# Design review: a minibinder against a Paenibacillus TlpA family protein

The target is a TlpA disulfide reductase family protein from Paenibacillus.

Target sequence: MQEGDKQYGVDGAREKPVILNFWASWCDPCQQEAPELNKLAMKYSKVLDVYGINVTSQDYKPNAERFVKKYMLTFPVLYDLKGQIFDKYNGAVFPTNVLIDKNGIISEIILGVLSAEELEKKIIALTGS

Starting binder sequence: MSESNRRNVLDVKEGVKLMRAMVRSGRIDERDARRAARLLVKVFTELAFKQIVGQVTRRASKKDQRRYERAFMRYFREAQREYRRRNQ

Predicted complex (target, then binder):
């Protein structure tokens, strides 16, 4: 990530699992997902880190900022201005969720939106909860 | 990450790239449209594919969006029938 992040922020065996959520403000499935992901991020905050990554190269930053306010997102949001982070993960569709285990290894890349129930099952499996 | 999941990610990237190229050129090449559909049918439902078409065509005029949607959905349904036959 551009803003001083040491790559993924997930190096080492003692880190929490991570979800990187790639989204755009104009993306209807992203709008459907946002409130549910926000609830799950709060529910699992002790065992899971969630980072929202706005793919700003395919968005308009003021609209992305309005999205964050509208859905009262509680997890950190990063702005991928050039789309370089999205490209690194072979991003093609919105939303895309990259699940990274506690060892920093990509467990799964989820293409498109899941139901809240399906996403929670993925979180439980990822975190061992 | 599983080999299957990695393959799906790369297939989706290629399929979306083909669709974007057709939208950019204004021309729907039959061979490319069939290939994109075959790559994406393994990963997405028809509803999810329709949402992806919306993403790919978002900057086109509403008239062109409808034209692309009709064409891409036709090839996707063709690929679905083909995929179901192969997996019986």
């Amino acid at each position: 990530m551009q803003e001083g992040d040491k790559q993924y922020g997930v190096d080492g065996a003692r880190e929490k699992p991570v979800i990187l959520n790639f989204w755009a403000s104009w993306c209807d499935p992203c709008q459907q997902e946002a409130p549910e992901l926000n609830k799950l991020a709060m529910k699992y905050s002790k065992v899971l880190d969630v980072y929202g990554i706005n793919v700003t190269s395919q968005d308009y930053k003021p609209n992305a900022e309005r999205f964050v306010k509208k859905y009262m997102l509680t997890f950190p949001v990063l702005y991928d201005l050039k789309g370089q982070i999205f490209d690194k993960y072979n991003g093609a569709v919105f939303p895309t969720n990259v699940l990274i285990d506690k060892n920093g290894i990509i467990s799964e890349i989820i293409l498109g939106v899941l139901s809240a129930e399906e996403l929670e099952k993925k979180i439980i499996a990822l975190t061992g909860s | 990450m599983s080999e299957s999941n990695r393959r799906n990610v790369l297939d989706v990237k290629e399929g979306v790239k083909l669709m974007r190229a057709m939208v950019r050129s204004g021309r729907i090449d039959e061979r490319d449209a069939r290939r994109a559909a075959r790559l994406l049918v393994k990963v997405f439902t028809e509803l999810a594919f329709k949402q992806i078409v919306g993403q790919v065509t978002r900057r086109a005029s509403k008239k062109d969006q409808r034209r692309y949607e009709r064409a891409f959905m036709r090839y996707f349904r063709e690929a679905q029938r083909e995929y179901r036959r192969r997996n019986q």

All structures and outcomes described here are computed predictions, and none has been tested by experiment.

## Asn5His and Lys13Glu

With Asn5His and Lys13Glu, the candidate comes out far behind the starting design in the prediction. In the binder's first helix, Asn5 rests against target Glu108 and hydrogen-bonds to the backbone of target Ile109, while Lys13 hydrogen-bonds to target Asn90. The candidate has no reliable placement on the target. A ring replacing the small amide, or the charge reversal, could each disrupt a bond. The starting design remains the incumbent.

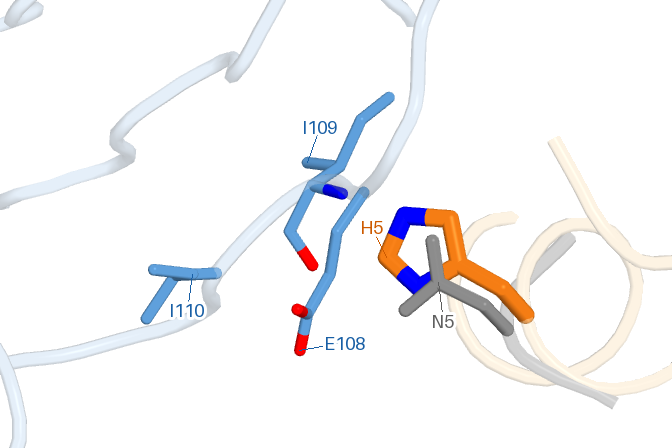
Asn5His overlaid on the earlier pose, with the old side chain in gray, the new one in orange and target Glu108, Ile109 and Ile110 in blue. The close-ups each come from a single predicted structure, whose polar contacts are dashed; the description keeps to bonds found in a majority of the models.

## Gln51Trp and Arg58His

The candidate carrying Gln51Trp and Arg58His is predicted to bind more tightly and becomes the incumbent. In the binder's third helix, Gln51 touches only target Pro29, whereas tryptophan also reaches target Gln32 and Val113. In the following binder loop, His58 lies against target Trp26, as arginine did. The broad indole plausibly helps by covering more surface around the proline, although the two edits cannot be credited separately.

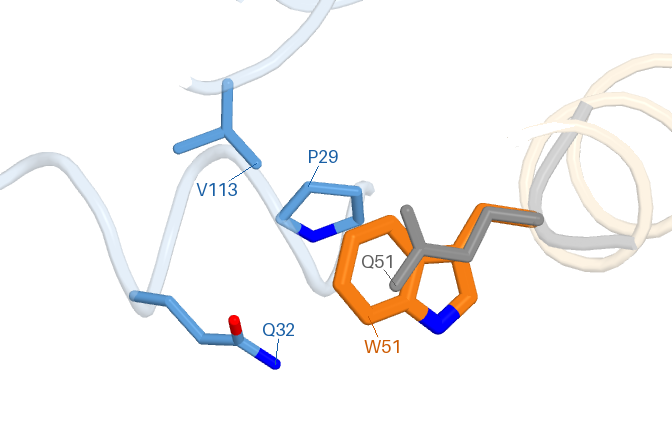
Gln51Trp beside target Pro29, Gln32 and Val113.

## Trp51Phe and His58Leu

Trp51Phe with His58Leu underperforms the incumbent by a wide margin in silico. No dependable pose emerges, so the new contacts are unknown. Phenylalanine may be too small to span target Pro29, Gln32 and Val113, and leucine removes a polar ring from beside target Trp26.

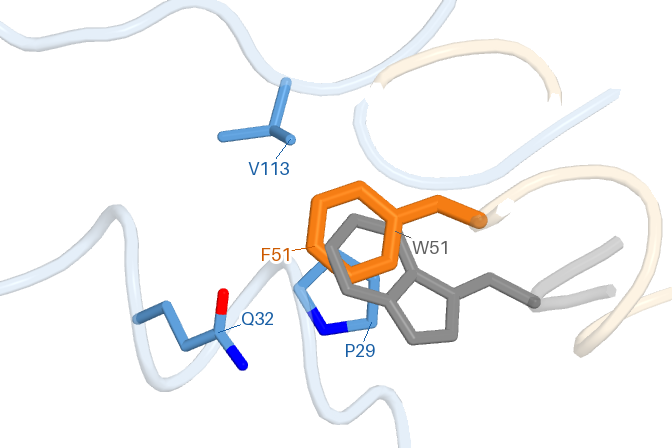
Trp51Phe with target Pro29, Gln32 and Val113.

## Asn5Val and Val9Ile

After Asn5Val and Val9Ile, predicted binding is much weaker, and the binder's position is uncertain. Valine cannot reproduce the side-chain hydrogen bond from binder Asn5 to the backbone of target Ile109. Binder Val9 nestles against target Ile109 and Leu111, where isoleucine keeps the hydrophobic character but may crowd the fit.

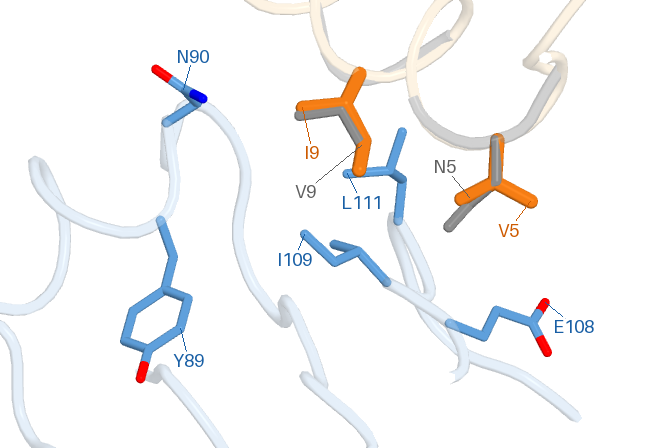
Val9Ile and Asn5Val overlaid on the earlier pose, near target Asn90, Glu108, Ile109 and Leu111.

## Met1Phe and Gln55Met

Met1Phe and Gln55Met together fall far behind in the prediction, with no convincing complex. In the incumbent, Met1 forms a backbone hydrogen bond with target Ile106 and lies against it and target Ile109. Binder Gln55 meets target Trp26 and Phe94 and hydrogen-bonds to the latter's backbone. Methionine has similar reach but lacks the amide for that bond, while a rigid ring at position 1 may suit the isoleucines poorly.

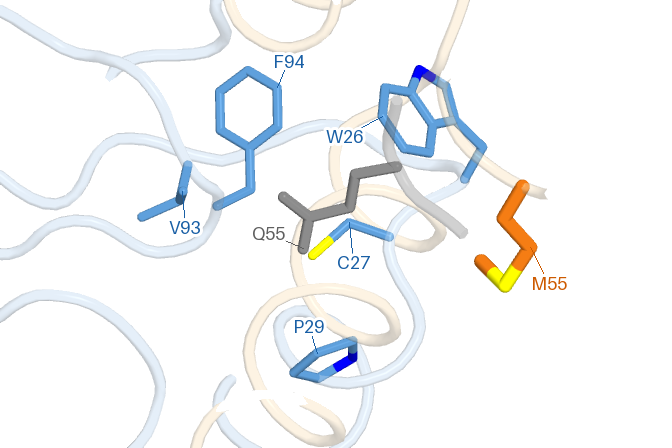
Gln55Met overlaid on the earlier pose, among target Trp26, Cys27, Pro29, Val93 and Phe94.

## Asn5Ser and Val43Phe

Pairing Asn5Ser with Val43Phe gives a candidate predicted to bind far more weakly. Its placement is unresolved. Serine is polar but may be too short to reach the backbone of target Ile109. Val43, in the binder's second helix, only grazes target Leu111, and nothing shows whether a larger ring fits there.

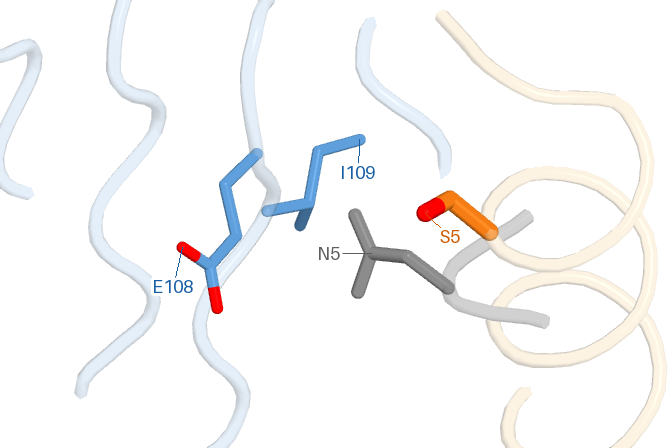
Asn5Ser beside target Glu108 and Ile109.

## His58Gln and Arg59Asn

The loop edits His58Gln and Arg59Asn underperform in silico. The new glutamine still meets target Trp26, but binder Asn59 gives up arginine's faint contact with target Ser57, Gln58 and Asp59. Elsewhere, binder Phe44 gains contact with target Val93. Losing either the ring beside the target's tryptophan or the positive charge near its aspartate could account for the decline.

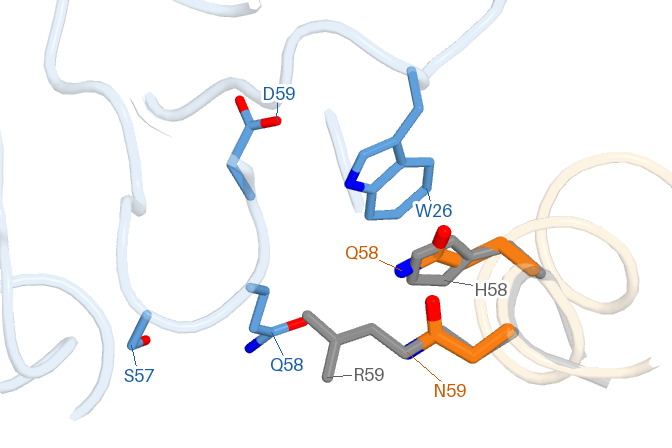
Binder edits His58Gln and Arg59Asn with target Trp26, Ser57, Gln58 and Asp59.

## Leu10Phe and Gln55Met

Leu10Phe combined with Gln55Met makes predicted binding much weaker and leaves no trustworthy pose. Binder Leu10 is peripheral, just brushing target Asn90. Gln55Met has now accompanied a large decline with two different partners, which points toward the missing bond to the backbone of target Phe94 without isolating it.

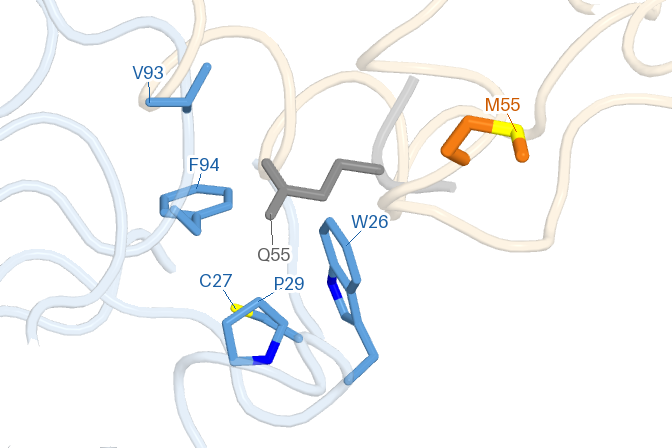
Gln55Met superimposed on the earlier pose, with target Trp26, Cys27, Pro29, Val93 and Phe94.

## Ile52Val and Ala60Leu

With Ile52Val and Ala60Leu, the candidate comes out ahead in the prediction and becomes the incumbent, retaining Trp51 and His58. Binder Val52 keeps the contact isoleucine made with target Val93, and binder position 60 has no lasting target contact before or after. Binder Phe44 now reaches target Val93 too. The smaller valine may let the surfaces settle together, but that Phe44 contact also appeared with His58Gln and Arg59Asn, so the contacts do not fully explain the gain.

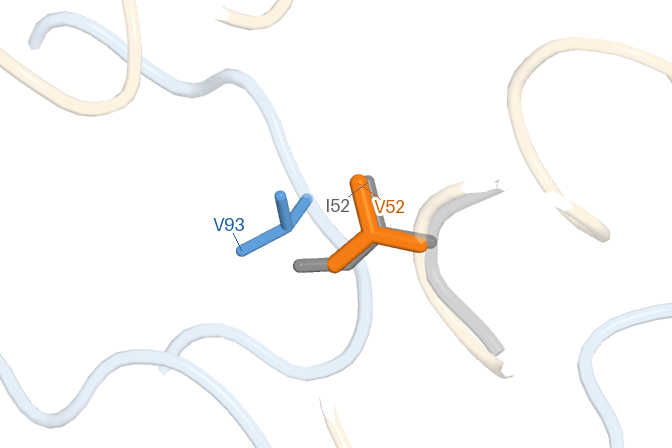
Ile52Val beside target Val93.

## Leu10Trp and Val16Leu

Leu10Trp and Val16Leu greatly underperform the new incumbent in silico. Binder Trp10 loses the light touch on target Asn90, while Leu16 extends from target Ala92 to Val93. The binder shifts, and its Met1 and Val52 no longer rest against target Ile106 and Val93, respectively. Extra bulk on the first helix seems to gain a local contact at the expense of the wider fit.

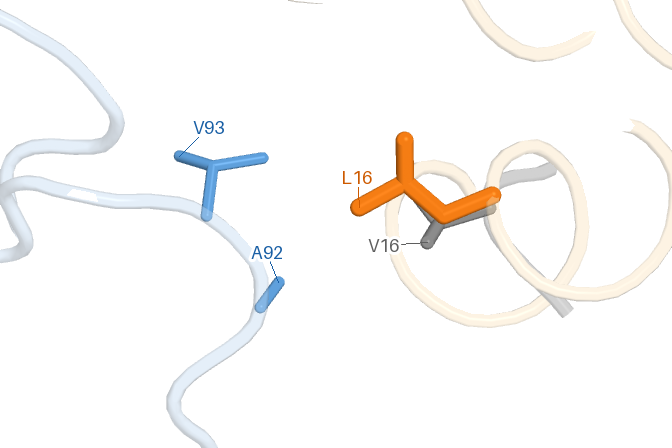
Val16Leu with target Ala92 and Val93.

## Asn5Ser and Asn8Ile

The Asn5Ser and Asn8Ile candidate is predicted to bind much more weakly. Binder Ser5 holds neither the contact with target Glu108 nor the bond to target Ile109, supporting the idea that serine is too short. Binder Ile8 only skims target Leu111, as asparagine did, so its hydrophobicity adds little. Binder Val9 also loses its contact with that leucine.

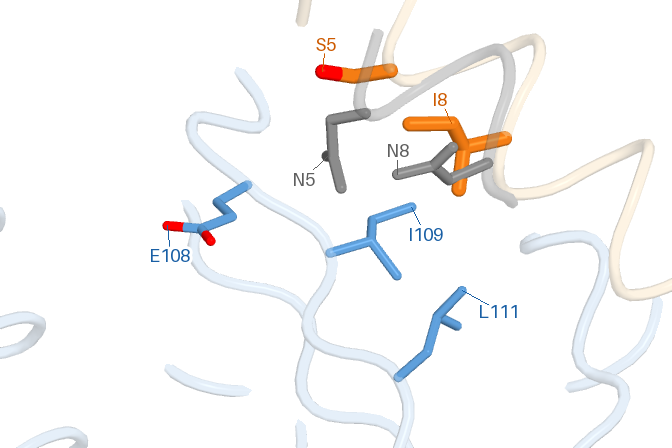
Asn5Ser and Asn8Ile near target Glu108, Ile109 and Leu111.

## Asn5Leu and Gln55His

Asn5Leu plus Gln55His lands far behind in the prediction, without a credible bound arrangement. Both edits replace binder amides that bond to the target's backbone. Leucine resembles asparagine in size but has no polar group for target Ile109. Histidine can form hydrogen bonds, though perhaps not with the geometry that target Phe94 requires.

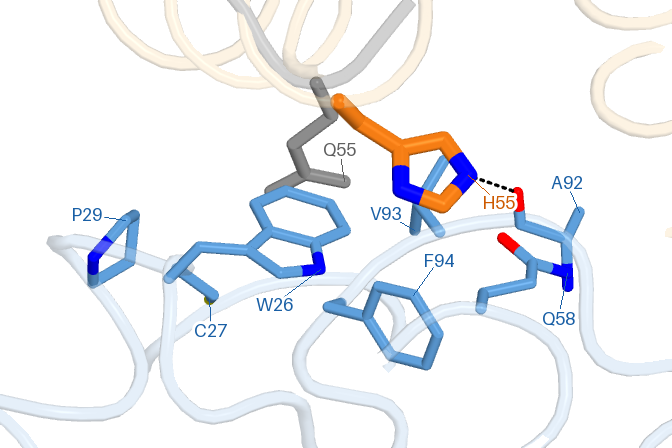
Gln55His amid target residues including Trp26, Cys27, Val93 and Phe94.

## Trp51Leu and His58Glu

For Trp51Leu with His58Glu, predicted binding is far weaker, and the pose is undetermined. In the current incumbent, Trp51 rests on target Pro29 alone, and leucine offers no flat aromatic face for that ring. Glutamate may be a poor partner for target Trp26, especially with the negative charge of target Asp59 nearby.

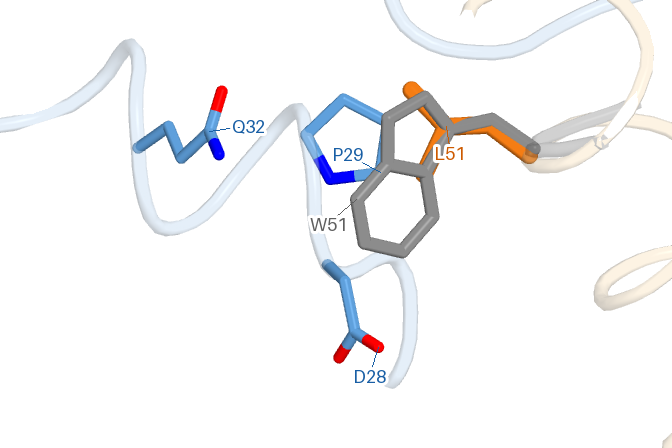
Trp51Leu overlaid on the earlier pose, near target Asp28, Pro29 and Gln32.

## Met1His and Lys13Val

Met1His and Lys13Val underperform heavily in silico. Binder His1 makes no stable target contact, losing both the backbone bond to target Ile106 and the hydrophobic contact with it and target Ile109. Binder Val13 still touches target Asn90 but cannot hydrogen-bond through its side chain. Either loss could loosen the binder's first helix.

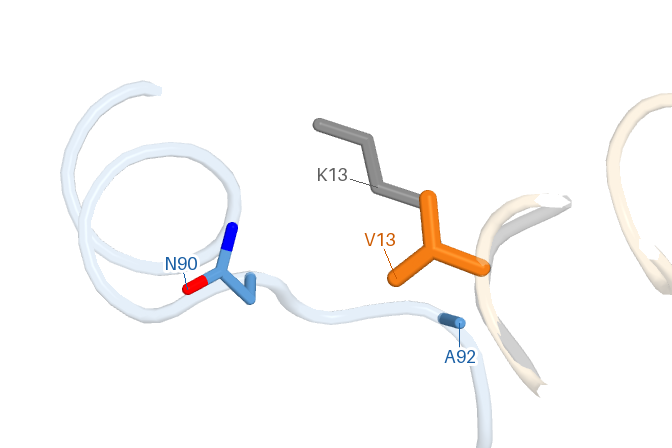
Lys13Val beside target Asn90 and Ala92.

## Met1Val and Val9Leu

With Met1Val and Val9Leu, the candidate comes out behind in the prediction. Binder Val1 keeps the backbone bond and contact with target Ile106 but no longer reaches target Ile109. Binder Leu9 stays on Ile109 while trading target Leu111 for Asn90, and binder Asn5 slips off target Glu108. The surviving backbone bond may explain why this decline is milder than with the other position 1 edits so far.

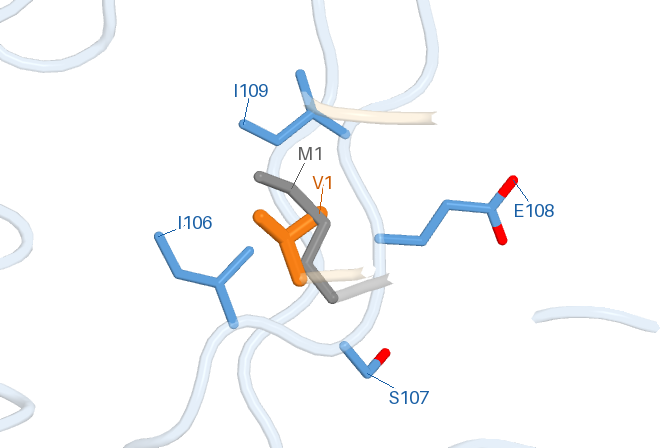
Met1Val alongside target Ile106, Ser107, Glu108 and Ile109.

## Lys13Thr and Val52Leu

Lys13Thr and Val52Leu yield much weaker predicted binding. Binder Thr13 merely brushes target Asn90 and Ala92, apparently lacking the length for lysine's hydrogen bond. Binder Leu52 maintains contact with target Val93, while binder Val9 parts from target Leu111. The lost bond is a plausible cause, but leucine's different shape may contribute.

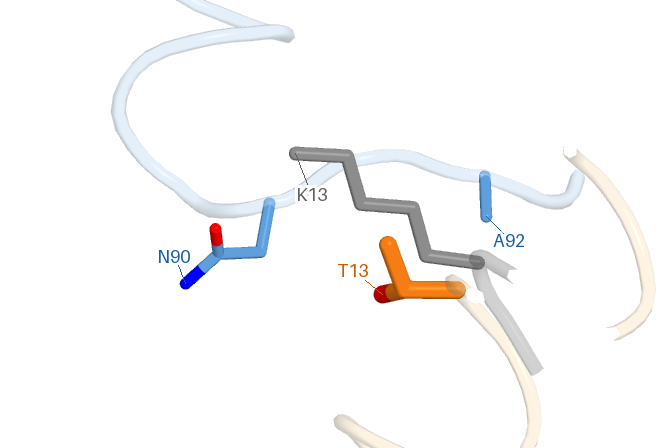
Lys13Thr with target Asn90 and Ala92.

## Trp51Tyr and His58Phe

The aromatic swaps Trp51Tyr and His58Phe come out far behind in the prediction, and the binder cannot be placed with confidence. Simply presenting rings to target Pro29 and Trp26 appears insufficient. The indole's size, histidine's polarity or both may matter.

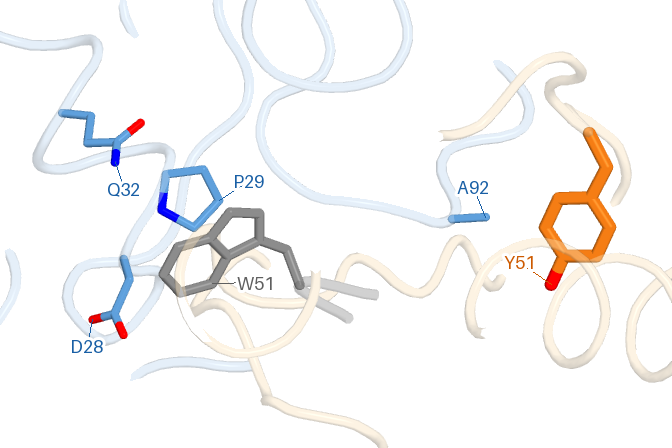
Trp51Tyr overlaid on the earlier pose, with target Asp28, Pro29, Gln32 and Ala92.

## Leu10Phe and Phe44Tyr

A candidate with Leu10Phe and Phe44Tyr is predicted to bind far more weakly. Tyr44, in a binder loop, adds a hydrogen bond to the backbone of target Leu111 but loses contact with target Val93. Binder Phe10 finds no consistent partner, and binder Lys13 no longer lies against target Asn90. The new bond evidently does not make up for the other changes.

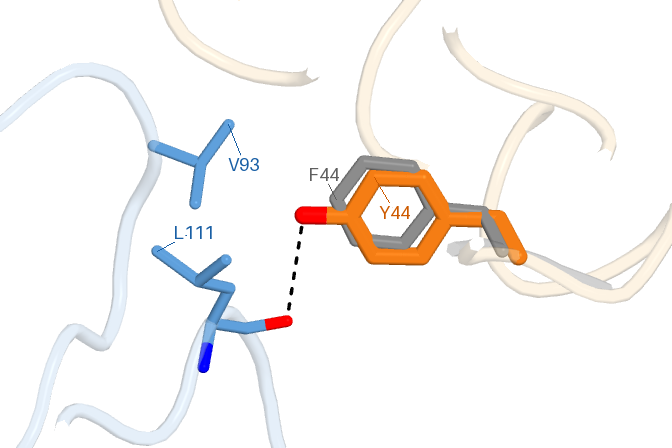
Phe44Tyr beside target Val93 and Leu111.

## Met1Lys and Gln55Ala

Met1Lys with Gln55Ala underperforms sharply in silico and gives no reliable complex, so the incumbent stands. Lysine would bring a charge to target Ile106 and Ile109. Alanine removes the amide that bonds to the backbone of target Phe94, along with most of the side chain that meets target Trp26. Either could explain the result.

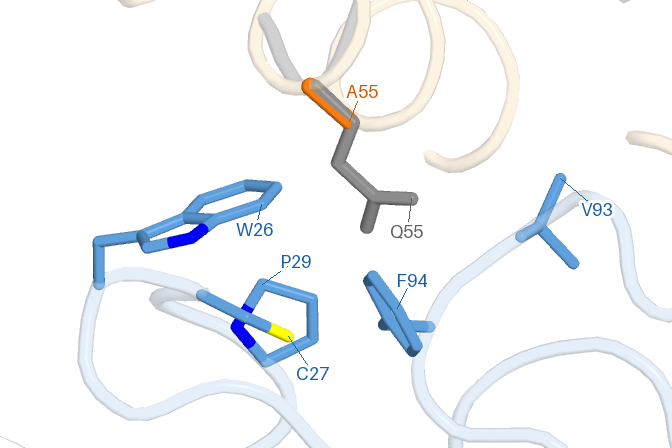
Gln55Ala overlaid on the earlier pose, among target Trp26, Cys27, Pro29, Val93 and Phe94.

## The resulting design

The best design carries Gln51Trp, Ile52Val, Arg58His and Ala60Leu. It comes out far ahead of the starting design in the prediction, with a confidently modelled interface.

Final binder sequence: MSESNRRNVLDVKEGVKLMRAMVRSGRIDERDARRAARLLVKVFTELAFKWVVGQVTHRLSKKDQRRYERAFMRYFREAQREYRRRNQ

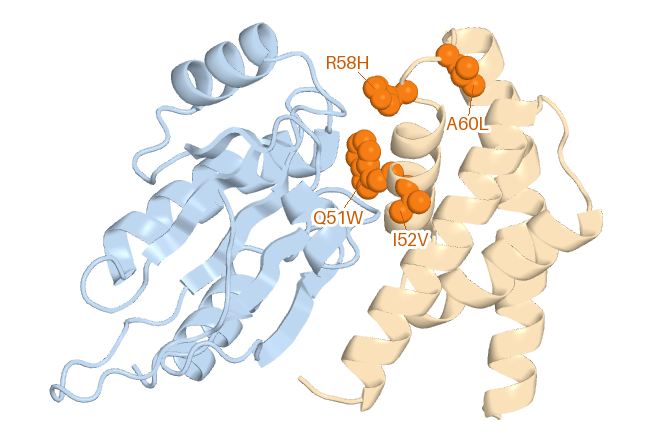
The whole final complex, with the target in pale blue, the binder in pale orange and side chains that differ from the start as orange spheres.

## What this target wants from a binder

The predictions favor precisely placed hydrogen bonds: from the amides of binder Asn5 and Gln55 to the backbones of target Ile109 and Phe94, and from the long Lys13 to target Asn90. They also favor a flexible, hydrophobic Met1, which pairs its backbone with target Ile106 while reaching target Ile109. Every candidate that changes one of these falls behind, although edits always come in pairs, so individual roles remain inferences.

Around those bonds, the favored binder has compact valines at positions 9, 12, 16 and 52, covering target Ile109, Leu111, Ala92 and Val93, with Phe44 bridging target Val93 and Leu111. Binder Trp51 on target Pro29 and binder His58 on target Trp26 are the best pairing tried at those positions. Binder Leu60 is retained without a clear interface role.

The predictions argue against shortening or removing the hydrogen-bonding side chains, adding bulk at binder positions 9, 10 and 16, and replacing the tryptophan and histidine pair, even with other aromatics. They favor new contacts that leave the existing ones in place.